The target is a metallophosphoesterase family protein from Eubacteriales, possibly a single domain of it: MKIGIISDTHNLLREEVIHNLKGCDLIIHAGDICNNDILERLKNIAKTVAVKGNNDKGDLEAILKEDEIIEIEGKRIYIVHERNNISINLEEVDIVIYGHSHKYNLE

The starting nanobody, numbered sequentially along its chain: QVQLQESGGGLVQAGGSLRLSCAASGNIDFVLSYGWYRQAPGKERELVAGISFNGRTDYADSVKGRFTISRDNAKNTVYLQMNSLKPEDTAVYYCAVSNSVRIGSPPSRLYWGQGTQVTVSS

Here is the predicted structure of the unmutated complex.
Amino acid sequence: MKIGIISDTHNLLREEVIHNLKGCDLIIHAGDICNNDILERLKNIAKTVAVKGNNDKGDLEAILKEDEIIEIEGKRIYIVHERNNISINLEEVDIVIYGHSHKYNLE
Amino acid sequence: QVQLQESGGGLVQAGGSLRLSCAASGNIDFVLSYGWYRQAPGKERELVAGISFNGRTDYADSVKGRFTISRDNAKNTVYLQMNSLKPEDTAVYYCAVSNSVRIGSPPSRLYWGQGTQVTVSS
């Protein structure tokens, strides 16, 4: 299974990102989609699971959760936009996916 | 919120066939798998068949070779074709959806349909 992981598209889905996502079975968007049209374009490429980022407003805010947990091939995957917003016990999770920290991500 | 609408249950003679349908609507972005469960009187609810978003299937041993799960992605509808039905297949059949690729795997957010009765007479 091939999984595409992206975040922080901010109203723009670049052609090189689209190209790199082709052939994925699943897309995970870790937040800051900012545009319903971008979300729908991702869904046309592959099954898409998305969480709410800081800049997701309006219709996106109404339909997106702050975090999501899914299970794939025996692995429990927790998805959240920022590390500081982790709201679960990580010992029950195998993988954490987080989006862009919004300015001081010095990892 | 996800909504599940089941149909296709009923009364059938042993050896006969039925096809169950379940249409999913509403917020289905989290759904990675669909399944059919059943509950006979006095028994616990059990998984009958599951199908992942990418087409992998899983069956209870008691129905392998007789039941087939399938999915219409365009309609967000899952089907259970039940052939060679036996009286022991008599149960309420429930559609379910999950945030797990393999239905029934924890942790899962599981939504249930209201169930449809299948009765197989001898």

Nothing here is measured; all structures and effects on binding are computed predictions.

What does D29I, in the binder's CDR1, do? It brings a large predicted loss. D29 forms a salt bridge with target K43 and a backbone hydrogen bond to target K47. Isoleucine cannot supply that charge pairing, and the variant has no reliable placement.

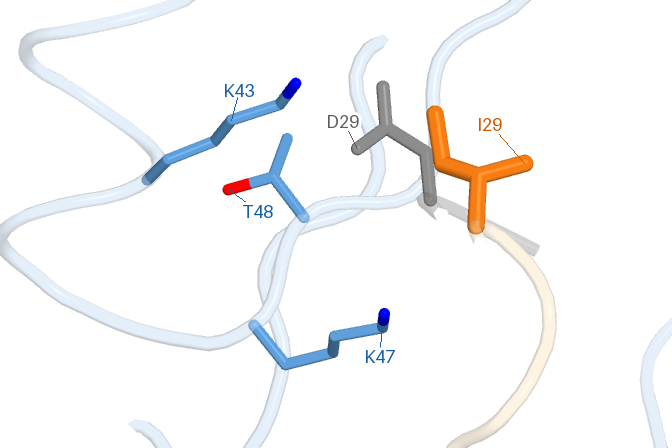
D29I near target K43 and K47, with the old side chain gray, the new one orange and target residues blue. In every panel, a dashed line is a polar contact in that particular model; the description keeps to bonds found in a majority of the models.

How does D29S compare? This is a predicted gain, and it becomes the parent sequence. Serine gives up the salt bridge but keeps the bond to target K47 and adds one to the backbone of target A50. Binder N27 and S108 gain hydrogen bonds too. A small hydroxyl side chain seems to suit this spot better than a charge.

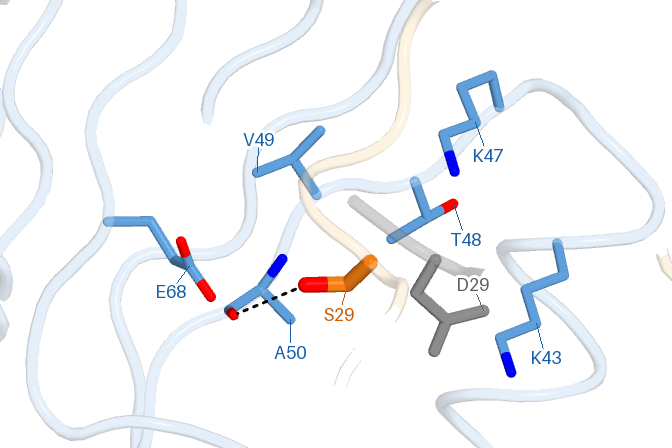
D29S with target K43, K47 and A50.

What about S29T/F30Q, both in CDR1? The pair gives a predicted gain and is carried forward. Threonine keeps serine's hydrogen bonds and, with its extra methyl group, rests against target V49. Q30 lies against target E68, which F30 only grazed, while binder R109 loses its salt bridge to that glutamate. Either change could account for the gain.

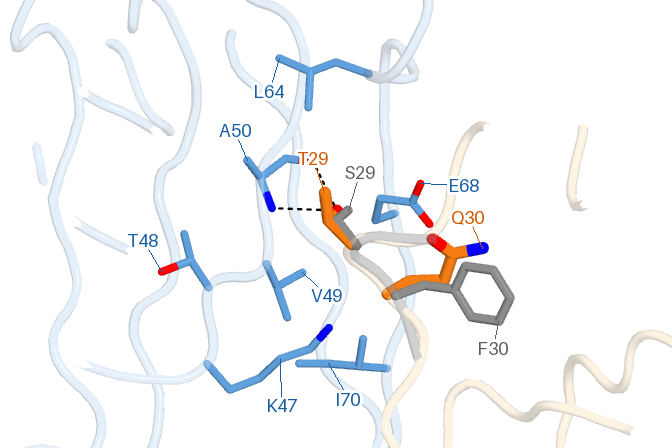
S29T/F30Q with target V49, A50 and E68.

Where does G26N/N99E, spanning CDR1 and CDR3, lead? To a large predicted loss, with no dependable pose. Binder G26 only brushes target I63, but N99 hydrogen-bonds to the backbone of target I69 and E71 and leans on I70. Glutamate may fit this acidic strand poorly, though replacing the glycine could also distort CDR1.

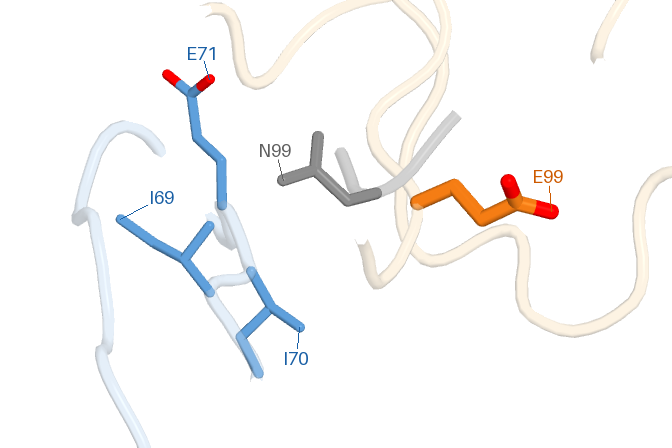
N99E beside target I69, I70 and E71.

How does T29D/P107N, in the same loops, fare? The predicted loss is large. Binder D29 regains the salt bridge with target K43 but gives up target V49 and A50, while N107 settles against target R76. Binder N27, L32 and R109 also shed contacts, and the blame cannot be divided.

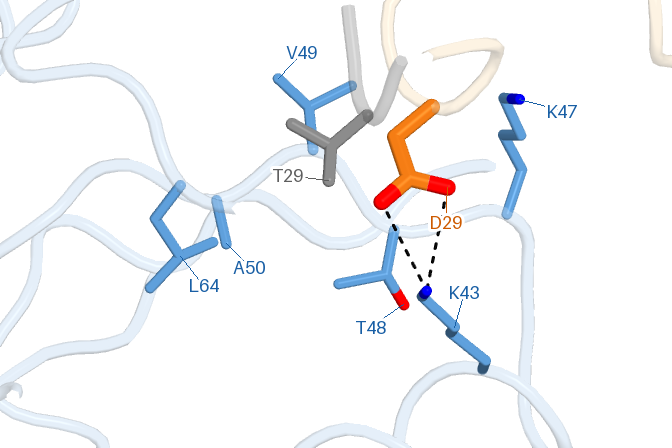
T29D with target K43, V49 and A50.

What follows from N27Y/S100G? A large predicted loss, with the binder's position left uncertain. In the parent sequence, N27 in CDR1 hydrogen-bonds to the backbone of target A62 and I63, at a helix end, and S100 in CDR3 touches target E71. Tyrosine cannot mimic a short amide, and glycine may loosen its loop.

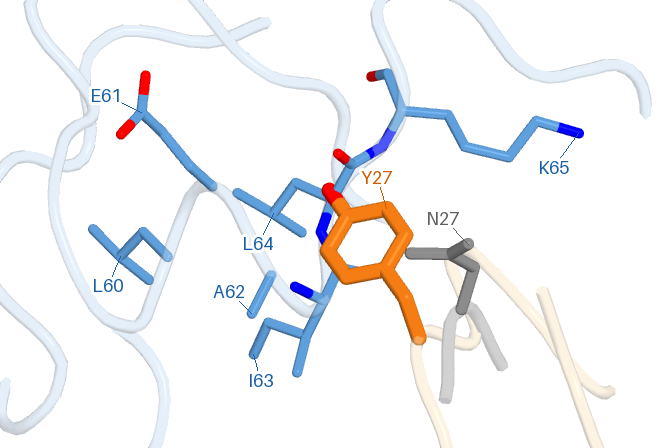
N27Y, overlaid on the parent pose, near target A62, I63 and K65.

And P107N alone? It too produces a large predicted loss. Both proline and asparagine only skim the target, yet binder N27 loses its bond to target I63 and R109 leaves target I69. Local contacts explain little; proline's rigidity may help shape CDR3.

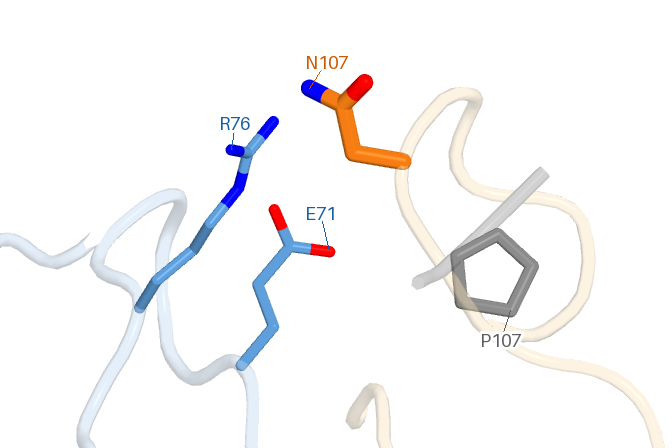
P107N near target E71 and R76.

What happens with N27V/T29M in CDR1? The round ends in a large predicted loss and no trustworthy complex. Both changes swap hydrogen-bonding side chains for nonpolar ones, which cannot satisfy the target backbone at A62, I63 and A50.

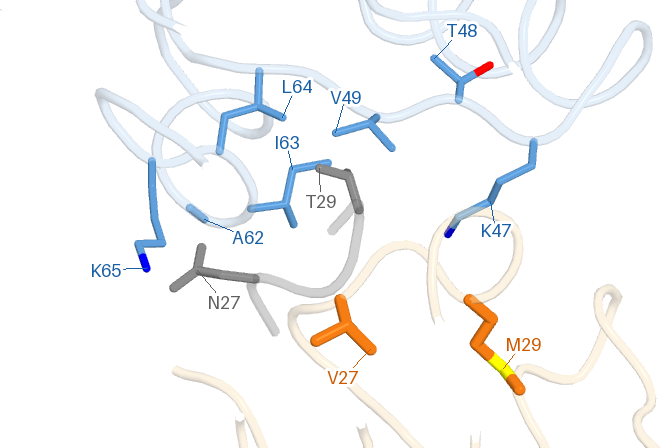
N27V/T29M, overlaid on the parent pose, with target V49, A62 and I63.

How does the same loop respond to N27R/I28M? With a large predicted loss, and again no settled pose. Binder I28 has only a glancing contact with target K47. Arginine at 27 may be too long for asparagine's bonds and unwelcome beside target K65, but neither change is tested separately.

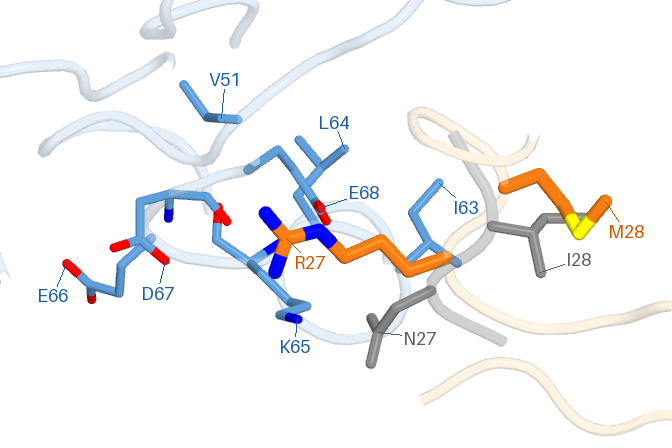
N27R/I28M, overlaid on the parent pose, near target I63 and K65.

What is the effect of T29S/S100T? A large loss is predicted, and the binder cannot be placed with confidence. Serine at binder 29 lacks the methyl group that likely meets target V49, while threonine at 100 adds a branch beside target E71. Serine served at 29 earlier, which casts some suspicion on S100T without isolating it.

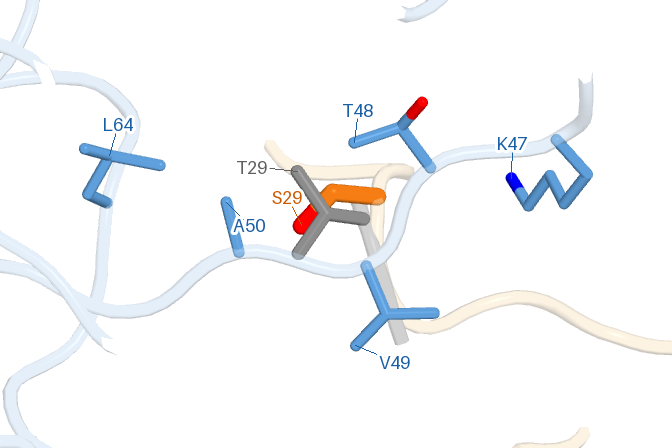
T29S with target K47, V49 and A50.

What if the binder carries N27Y/S108D? It suffers a large predicted loss, with no convincing pose. Tyrosine again removes the amide at 27. S108 in CDR3 hydrogen-bonds to target E71, and aspartate there could repel the glutamate.

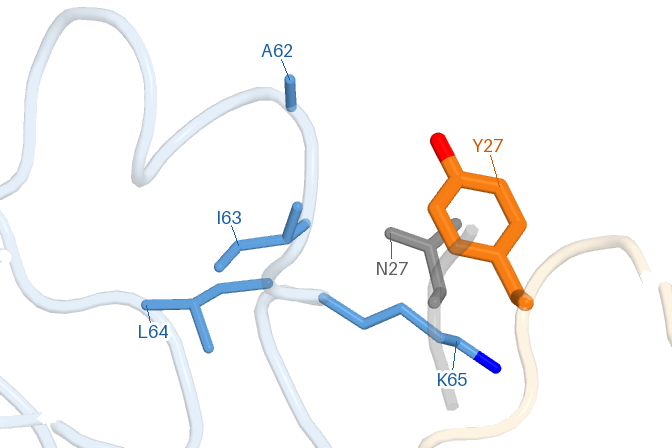
N27Y beside target A62, I63 and K65.

How does I28L/S108A turn out? As a large predicted loss. Binder L28 makes a backbone hydrogen bond to target K47, but T29 loses its bonds to target K47 and A50. A108, lacking a hydroxyl, no longer holds target E71. Both loops change their grip, so either could be responsible.

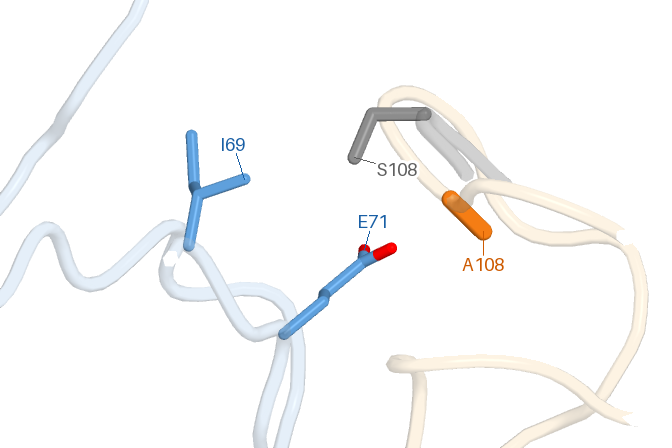
S108A near target I69 and E71.

What comes of I28V/R109N, in CDR1 and CDR3? Another large predicted loss, leaving the pose unresolved. Asparagine removes binder R109's positive charge from beside target K65, but may be too short to reach target I69 as arginine does. Valine might also unsettle CDR1; the contacts do not decide it.

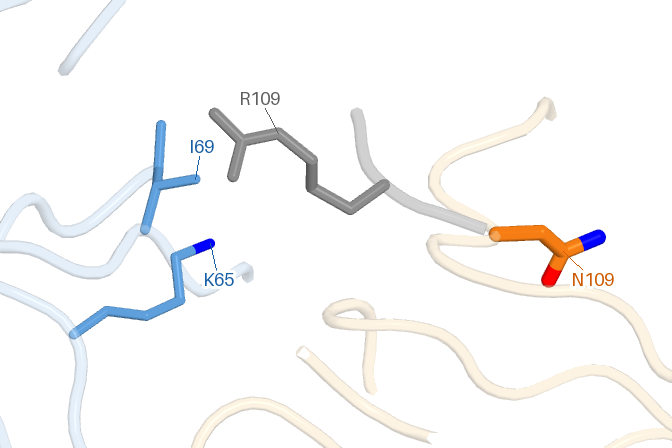
R109N, overlaid on the parent pose, with target K65 and I69.

What does N27V do by itself? It is enough for a large predicted loss, with no reliable docking. Valine's side chain cannot hydrogen-bond to target A62 or I63. This suggests that the amide anchors CDR1, consistent with the rounds involving tyrosine and arginine.

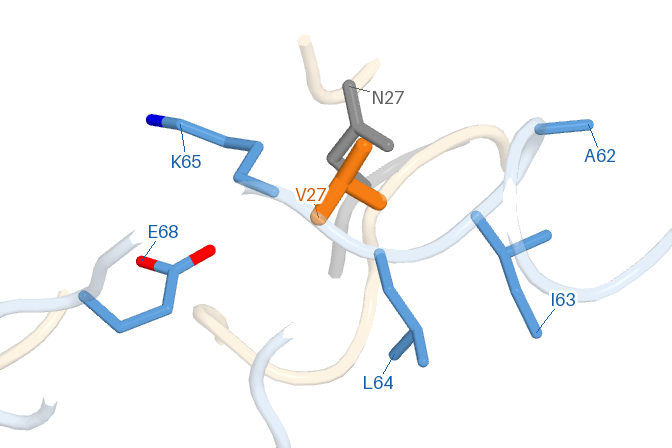
N27V, overlaid on the parent pose, near target A62, I63 and K65.

How about N99Y/S108K, both in CDR3? The result is a large predicted loss and an uncertain complex. Lysine could in principle pair with target E71, but both changes put bulky side chains where small polar ones bond to the target's I69–E71 strand. Crowding is a plausible cause.

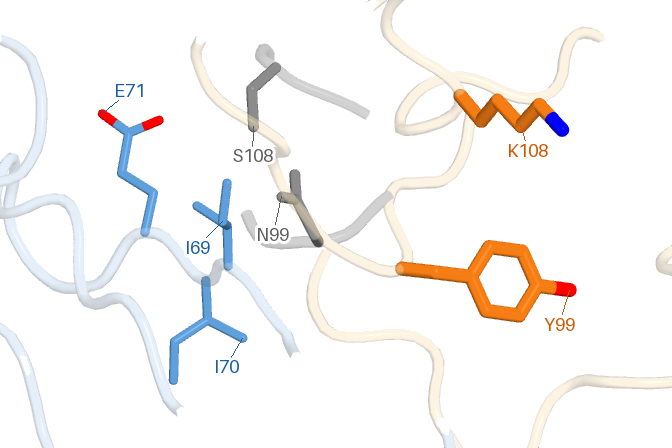
N99Y/S108K along target I69, I70 and E71.

What does D58N/V101D, in CDR2 and CDR3, bring? A predicted gain, making this the new parent sequence. Binder 58 has no lasting target contact in either form. D101 keeps valine's backbone pairing with target E71 and its contact with I72, and adds a hydrogen bond to the backbone of target E73. Binder F53 also reaches target I72. The new contacts may explain the gain, although neither change is tested alone.

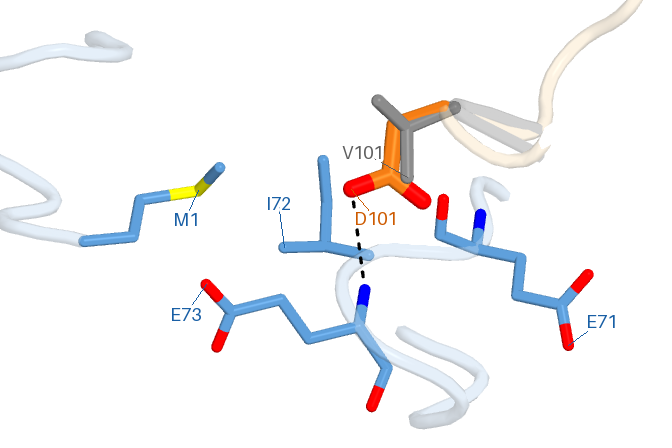
V101D with target E71, I72 and E73.

And Q30T in CDR1? It gives a predicted loss, milder than the earlier ones, and is not kept. Binder T30 touches target I70 as well as E68, and N27 and I28 gain hydrogen bonds. However, N27 lets go of target A62, and T29 of target V49 and A50. The branched side chain may shift the loop off these anchors.

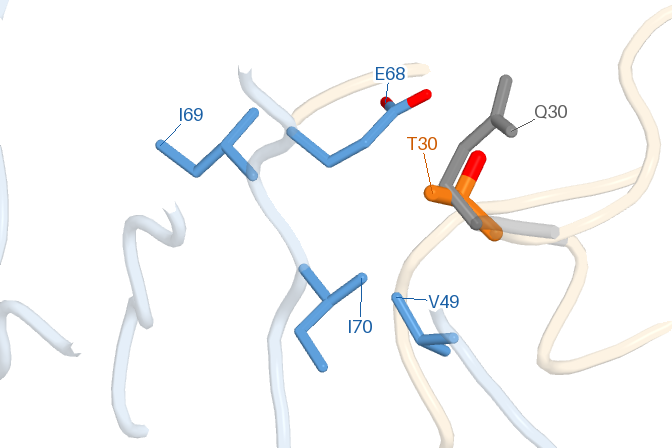
Q30T with target V49, E68 and I70.

The best design overall carries D29T/F30Q/D58N/V101D, with a confidently modelled interface and a large predicted gain over the start: QVQLQESGGGLVQAGGSLRLSCAASGNITQVLSYGWYRQAPGKERELVAGISFNGRTNYADSVKGRFTISRDNAKNTVYLQMNSLKPEDTAVYYCAVSNSDRIGSPPSRLYWGQGTQVTVSS

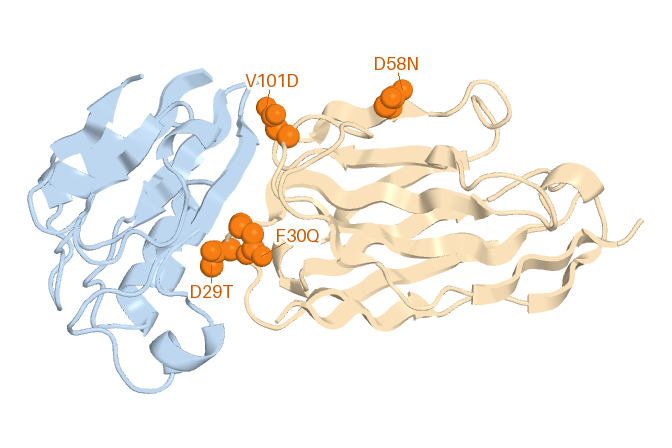
The final complex, with the target pale blue, the binder pale orange and changed side chains as orange spheres.

For this target, the predictions favor short polar side chains that bond to exposed backbone. In CDR1, that means asparagine at binder 27 for target A62 and I63, and a small hydroxyl residue at 29 for target A50, with threonine also covering V49. Glutamine is preferred to threonine at 30. In CDR3, N99 and D101 follow the target from I69 to E73, with S100 beside E71. Binder V31 bonds to target K47 through its backbone, while the hydrophobic L32 and F53 between them cover target M1, L26, I70 and I72, though these three binder positions are never varied.

The predictions argue most directly against valine at binder 27, isoleucine at 29 and exchanging P107 for asparagine. Changes at 28, 99, 100, 108 and 109 lose only in pairs, so the evidence for leaving them alone is weaker. A salt bridge to target K43 appears not to be worth giving up the backbone bond to A50.